# Side-chain swaps in a minibinder against a bacterial ester cyclase

The binder covered a stretch of β-sheet on a bacterial ester cyclase. Aliphatic and aromatic side chains made up the middle of this surface, and charged ones lay around its rim.

Target sequence: MSNAQIVLDSIESIWNKGELDRIPEFYTEEFISYQGDHGLFDWPPGRDGLKQVVTTMRTAFPDYLEEPAIVFSEDDLVIVRQAISGTNTGDASFPATGKQMKVVDMMICRLKDGKLHEQWGLTDNYAMLIQLGMLEPLV

Starting 64-residue minibinder: KSPEEIFLKIDDKKKLSESVYQVLLSMIYEMIENGGDPENVEIMLKAIASVSGYDEEEAEELLS

A model of the two together, with the target as the first chain:
């Protein structure tokens, strides 16, 4: 299985289906995400941290969906540009707004021994907050 | 500093292939073209530096 397919399968299983018991199949024990902190989440280290973030997103957006559009793979790197979407009907880190969002998500994954080991991510949280009615557009 | 100037400095460490850099550069220019938050561009450039082997202090100096 290619590194690109491993990342795509992890998105479908963990993020789109919430199959959290399968995290050890896709992510190393030492997994870490270097996420920009201007968003909605604290990303604790390890598989437990990932589980917390996935749970938060799927609680806030029970219909949470990631849709990969561009996938590039070379050596141990997989680079993904995707859309993420959902309807904010659940209370999580913030109260439900009842509104829909669809924003761009970009990430760089480094794999080790066929599992996600490091991740650098950028979700367009500014667009998300505007769409959820939590922030006014600047221009 | 332009994203291309930053890429030239990152390429000095030669941690990533040209193909990888071109994909990442195209994504950064797409973010800029779409009028997104300028801070997101900086965050992405720091991520690219980190992937290329820069530590946090080195990455901050690179973007300054």
């Amino acid at each position: 299985m290619s590194n690109a397919q491993i990342v795509l399968d992890s998105i479908e299983s963990i993020w789109n289906k919430g199959e959290l018991d399968r995290i050890p199949e896709f992510y190393t024990e030492e997994f870490i995400s270097y996420q920009g902190d201007h968003g909605l989440f604290d990303w604790p280290p390890g598989r437990d941290g990932l589980k917390q973030v996935v749970t938060t997103m799927r609680t806030a957006f029970p219909d949470y969906l990631e849709e990969p559009a561009i996938v590039f793979s070379e050596d141990d790197l997989v680079i993904v540009r995707q859309a993420i979407s959902g309807t904010n009907t659940g209370d999580a880190s913030f109260p439900a707004t009842g509104k829909q969002m669809k924003v761009v998500d970009m990430m760089i994954c480094r794999l080790k021994d066929g599992k996600l080991h490091e991740q650098w991510g950028l979700t367009d949280n500014y667009a998300m907050l505007i769409q959820l009615g939590m922030l006014e557009p600047l221009v | 500093k332009s994203p291309e100037e930053i890429f030239l400095k990152i390429d000095d460490k030669k941690k990533l292939s040209e193909s990888v850099y071109q994909v990442l550069l195209s994504m950064i220019y797409e973010m800029i073209e779409n009028g997104g938050d300028p801070e997101n561009v900086e965050i992405m450039l720091k991520a690219i530096a980190s992937v290329s082997g820069y530590d946090e202090e080195e990455a901050e100096e690179l973007l300054s």

Binder helix 2 lay across target F72, I79, M106 and I108, reaching target E74 at one end and R81 at the other. Binder helix 3 covered target L77, W120 and L122. Every structure and binding outcome here was predicted by computer, and none was measured. Each trial altered the best design so far, called the parent.

## Trial 1: V23S/S50D

V23S/S50D was predicted to weaken binding. Binder V23 in helix 2 had rested against target F72 and I79, while binder S50 in helix 3 hydrogen-bonded to target W120. The variant could not be placed reliably. Either lost hydrophobic contact or a new charge beside the tryptophan could have been responsible.

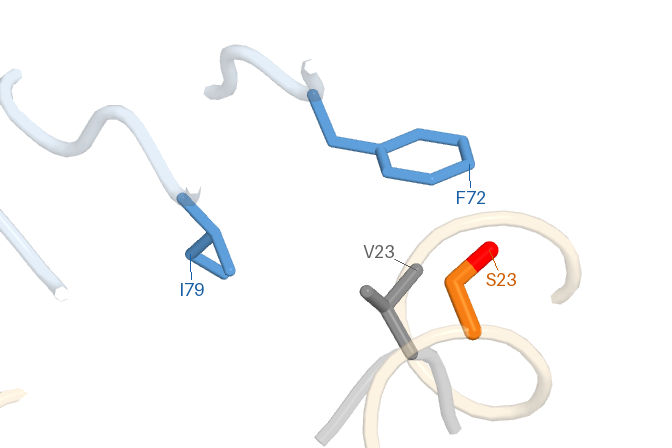
V23S beside target F72 and I79, with the old side chain gray, the new one orange and target residues blue. Throughout, dashed lines are the polar contacts of just the one model drawn; some don't hold up in repeat predictions, and the text doesn't count them.

## Trial 2: A47I

With A47I, predicted affinity rose, and the variant became the parent. This helix 3 position touched target W120 both before and after the swap. The larger, branched isoleucine probably filled the space beside the indole ring more completely than a methyl group could.

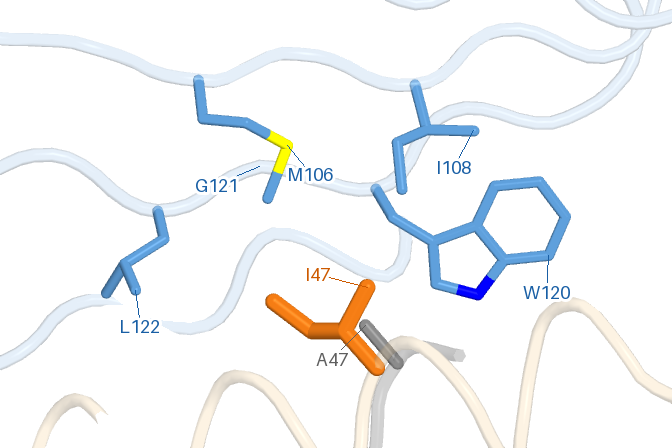
A47I among target M106, I108, W120, G121 and L122.

## Trial 3: V20A/V51A

The V20A/V51A variant was predicted to bind worse. Binder V20 in helix 2 had touched target E74. Binder V51 in helix 3 had nestled among target L77, I108 and W120, with a backbone hydrogen bond to target R110. Both swaps removed nonpolar surface, but no dependable complex emerged to show the consequences.

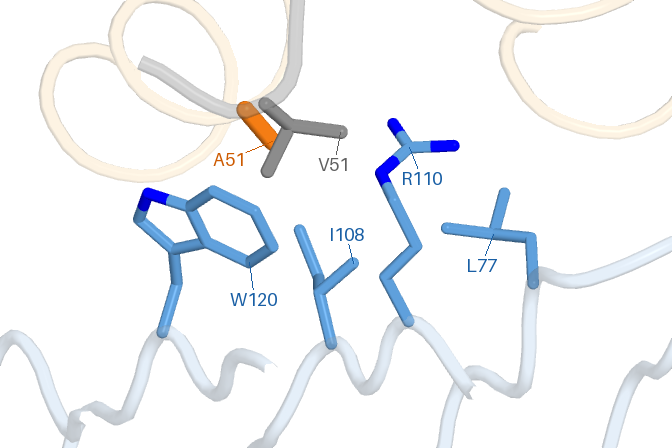
V51A with target L77, I108, R110 and W120.

## Trial 4: V51A

V51A alone was predicted to weaken binding greatly. The binder's placement was again uncertain, and alanine was probably too short for the hydrophobic niche formed by target L77, I108 and W120. The contacts did not explain why the loss had been milder alongside V20A.

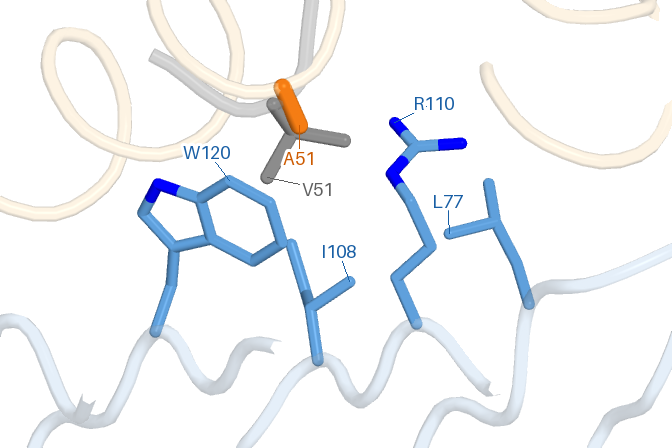
The single swap V51A facing target L77, I108, R110 and W120.

## Trial 5: N40F/V51A

For N40F/V51A, predicted affinity fell. Binder A51 kept the backbone bond to target R110 and still touched W120, but no longer reached L77 or I108. In helix 3, binder F40 retained asparagine's contact with target L122 and added D124, while binder L16 met target L77. These additions may have partly offset the missing valine.

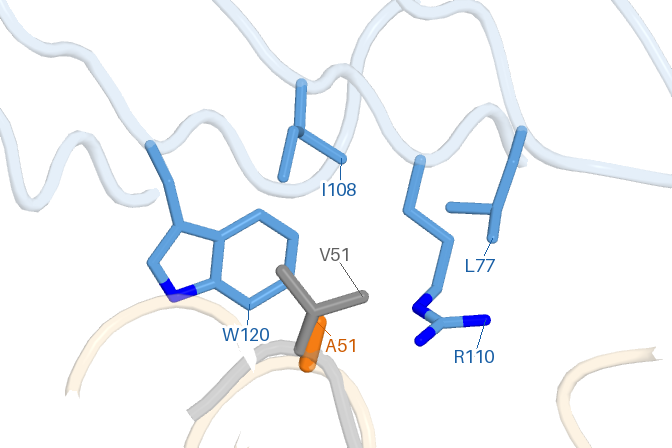
V51A near target L77, I108, R110 and W120.

## Trial 6: M27K/V51L

M27K/V51L was predicted to bind far worse, and gave no trustworthy bound structure. Binder M27 in helix 2 had lain against target I79 and M106. Lysine there may have been repelled by nearby target R81, or leucine may have fitted poorly in the valine's niche. The trial could not separate the two.

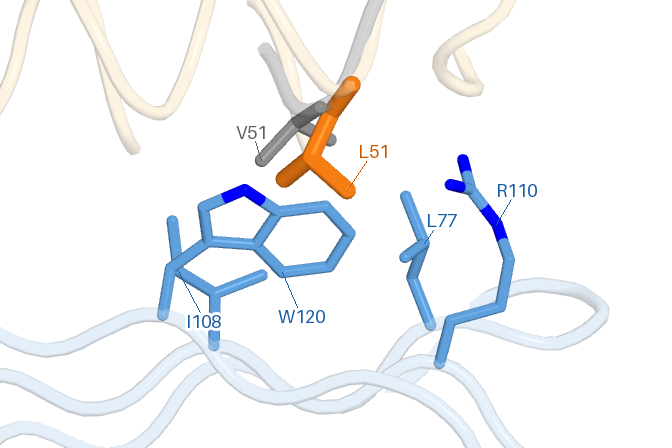
V51L, overlaid on the parent's pose, with target L77, I108, R110 and W120.

## Trial 7: M44E

Under M44E, predicted affinity fell steeply. Binder M44 in helix 3 had contacted target M106 and L122. The variant had no reliable placement, but the likely cost was stripping water from a carboxylate between hydrophobic side chains that offered no countercharge.

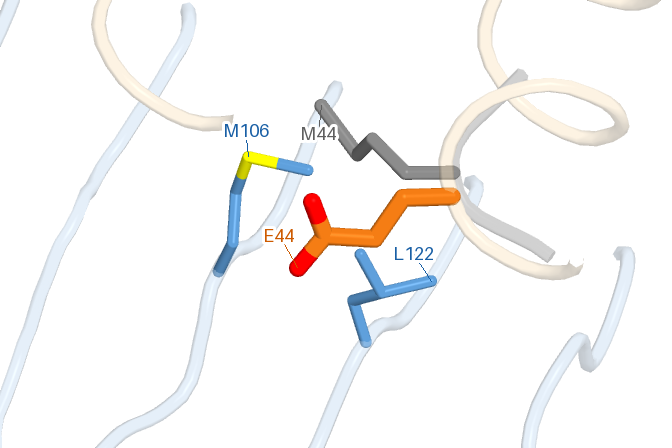
M44E beside target M106 and L122.

## Trial 8: M27E/D37H

M27E/D37H was predicted to strengthen binding, and both swaps were carried forward. Binder E27 gave up target I79, kept M106 and formed a salt bridge with R81. This glutamate therefore had a positive partner within reach.

In a binder loop, D37 had only grazed target Y126, whereas H37 settled against target Y126 and L138. Binder E39 also gained a hydrogen bond to target Y126, and binder I43 reached target L122. Either swap could have driven the gain.

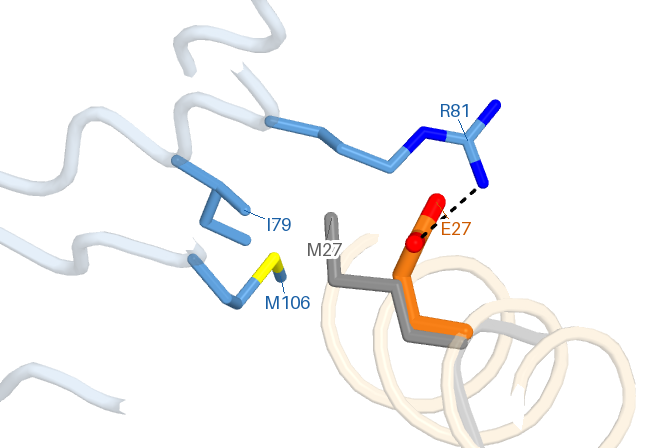
M27E with target I79, R81 and M106.

## Trial 9: S19R/E30Y

The helix 2 pair S19R/E30Y was predicted to bind better and became the parent. Binder S19 had scarcely reached target F72 and E74. The longer arginine lay against both and formed a salt bridge with the glutamate. Binder Y30 preserved the contact with target R81 and extended to V104. Both swaps covered more of the rim, and neither was tested alone.

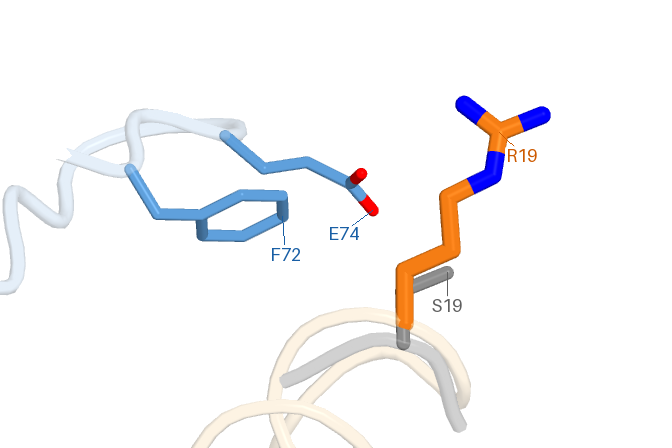
S19R next to target F72 and E74.

## Trial 10: R19N/V23K

R19N/V23K left predicted affinity about the same, so the parent stayed. Binder N19 lost target F72 and replaced the salt bridge to E74 with a hydrogen bond. Binder K23 still contacted target F72 and I79, although its charge approached target R81. Lysine's methylene groups may have stood in for valine.

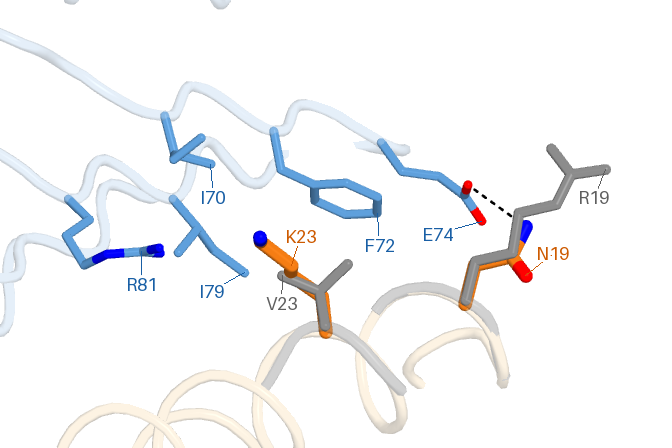
R19N/V23K with target I70, F72, E74, I79 and R81.

## Trial 11: R19Q/L24V

R19Q/L24V was predicted to weaken binding. Binder Q19 kept target F72 but lost E74. In helix 2, shortening binder L24 to valine left only glancing contact with target I79 and I108. Either loss could have mattered, and a contact gained between binder M44 and target L122 did not compensate.

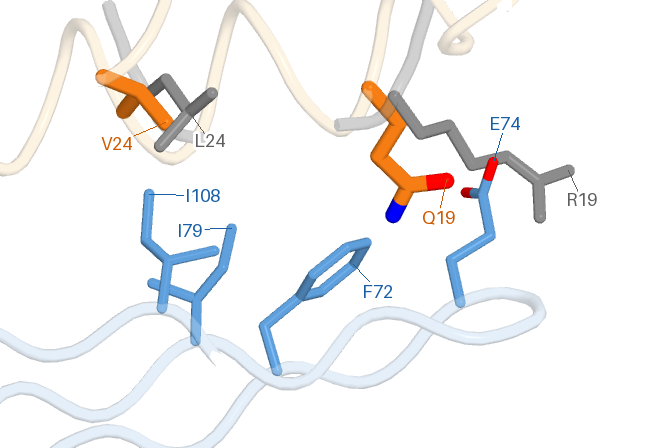
R19Q/L24V across target F72, E74, I79 and I108.

## Trial 12: S50M

S50M raised predicted affinity and was kept. Methionine gave up serine's hydrogen bond to target W120 but lay against both W120 and Y34. Target Y34 also gained a hydrogen bond from binder K46 and contact with binder I47, while binder M44 met target L122. A flexible nonpolar chain spanning the aromatic rings apparently outweighed the lost bond.

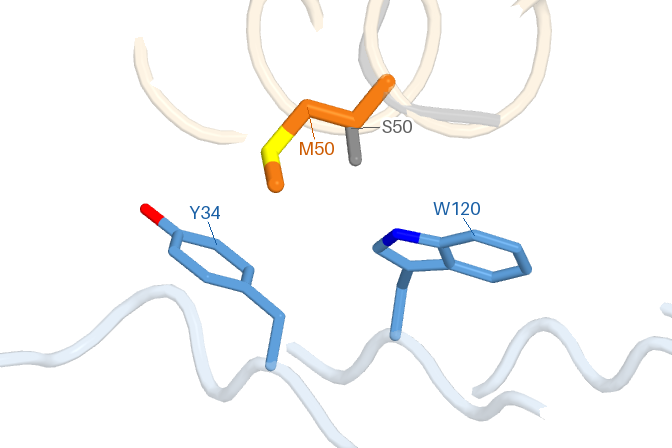
S50M beside target Y34 and W120.

## Trial 13: L16E/V51M

The L16E/V51M variant was predicted to bind worse. Binder loop residue E16 still touched target L77 and formed a salt bridge with R110, but approached the like-charged target D76. Binder M51 kept valine's hydrophobic neighbours while losing the backbone bond to target R110. Among other shifts, binder K46 and I47 lost target Y34. The longer side chain may have displaced helix 3, though the swaps were not separated.

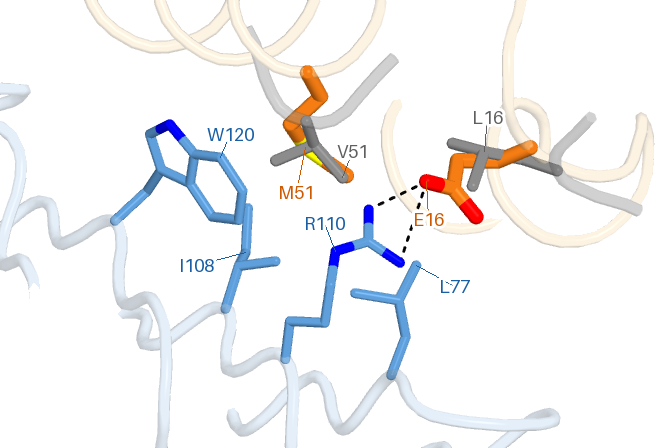
L16E/V51M with target L77, I108, R110 and W120.

## Trial 14: M44F/E56Y

After M44F/E56Y, predicted binding was essentially unchanged, and neither swap was kept. Binder M44 touched target I108 and L122 in this parent, whereas phenylalanine touched M106. In helix 4, binder Y56 lost glutamate's contact with target Y34. Binder M31 gained target L122, but other contacts with target Y34 and V104 disappeared. Gains and losses may have cancelled.

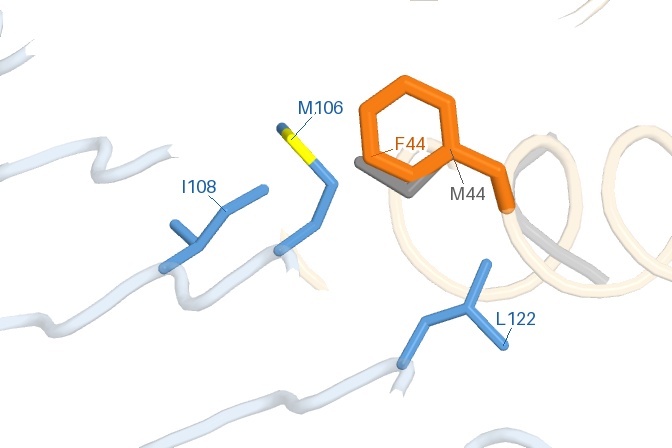
M44F among target M106, I108 and L122.

## Trial 15: S17V/K46M

With S17V/K46M, predicted affinity fell sharply. Binder S17, in a loop, had hydrogen-bonded to target E74, and binder K46, in helix 3, to target Y34. Neither nonpolar side chain could supply such a bond. That was a plausible cause, although the variant's bound position remained unresolved.

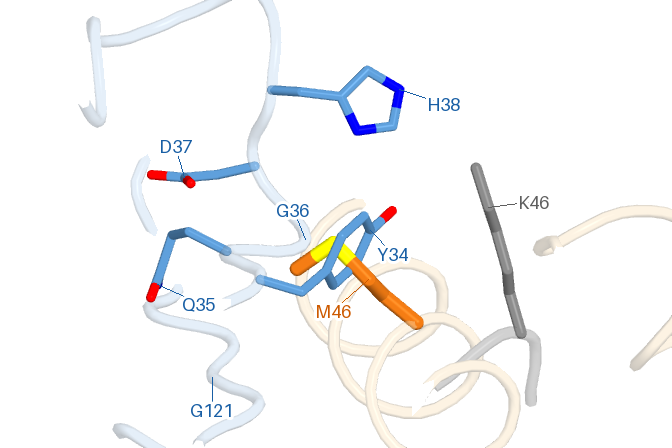
K46M, overlaid on the parent's pose, with target Y34, Q35, G36, D37, H38 and G121.

## Trial 16: R19Y

R19Y was predicted to bind much worse. Tyrosine leaned on target F72 and abandoned the salt bridge with E74, while binder M31 gained target L122. A polar link to target E74 seemed to be what mattered: the tolerated asparagine variant had kept one, whereas the glutamine and tyrosine variants had not.

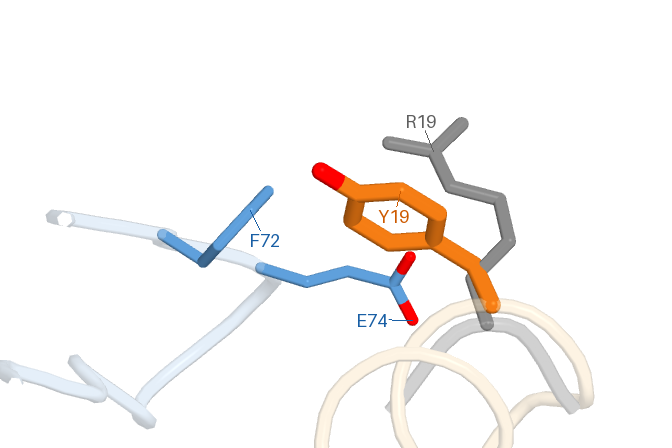
R19Y next to target F72 and E74.

## Trial 17: G36S/M44L

G36S/M44L was predicted to strengthen binding, and both swaps were retained. Binder loop position 36 only brushed target D124, as either glycine or serine. Binder L44 contacted target M106 in place of I108 and L122. Binder M31 picked up target L122 and binder E39 settled against target Y126, while some contacts with target Y34 and V104 were lost. Similar shifts had accompanied M44F/E56Y without benefit, so the contacts did not clearly explain this gain.

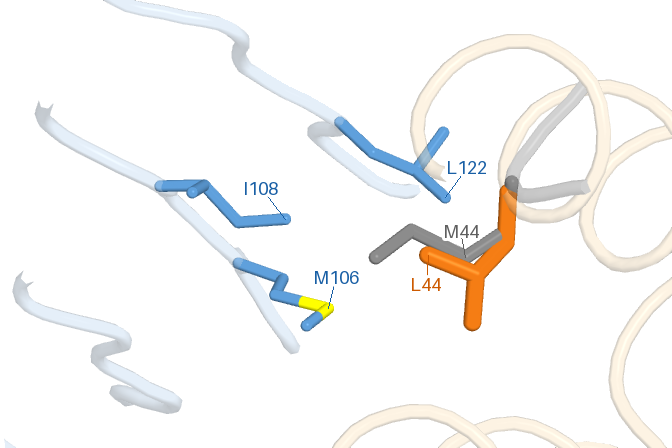
M44L among target M106, I108 and L122.

## The resulting design

The best design overall was: KSPEEIFLKIDDKKKLSERVYQVLLSEIYYMIENGSHPENVEILLKIIAMVSGYDEEEAEELLS

It carried S19R/M27E/E30Y/G36S/D37H/M44L/A47I/S50M and was predicted to bind far better than the starting design, with a confidently modelled interface.

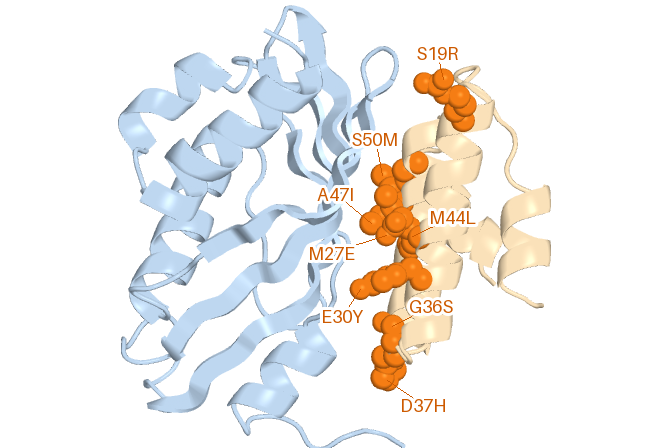
The final complex, with the target pale blue, the binder pale orange and side chains changed from the start as orange spheres.

## What this target wants from a binder

The predictions favored a hydrophobic centre with well-fitted side chains. Binder V23 and L24 covered target F72, I79 and I108, although lysine was tolerated at 23 alongside R19N. Binder position 44 suited a nonpolar residue near target M106. Single swaps gave the clearest support to binder I47, M50 and V51 around target W120.

At the rim, the predictions favored polar partners: binder S17 and R19 for target E74, and binder E27 for target R81. Rings at binder positions 30 and 37 met target R81 and Y126, respectively. Except at position 19, this evidence came from paired swaps.

The predictions argued most directly against alanine at binder position 51, glutamate at 44 and tyrosine at 19. Less directly, they discouraged enlarging binder V51, shortening L24, placing lysine at 27 or making S17 and K46 nonpolar together.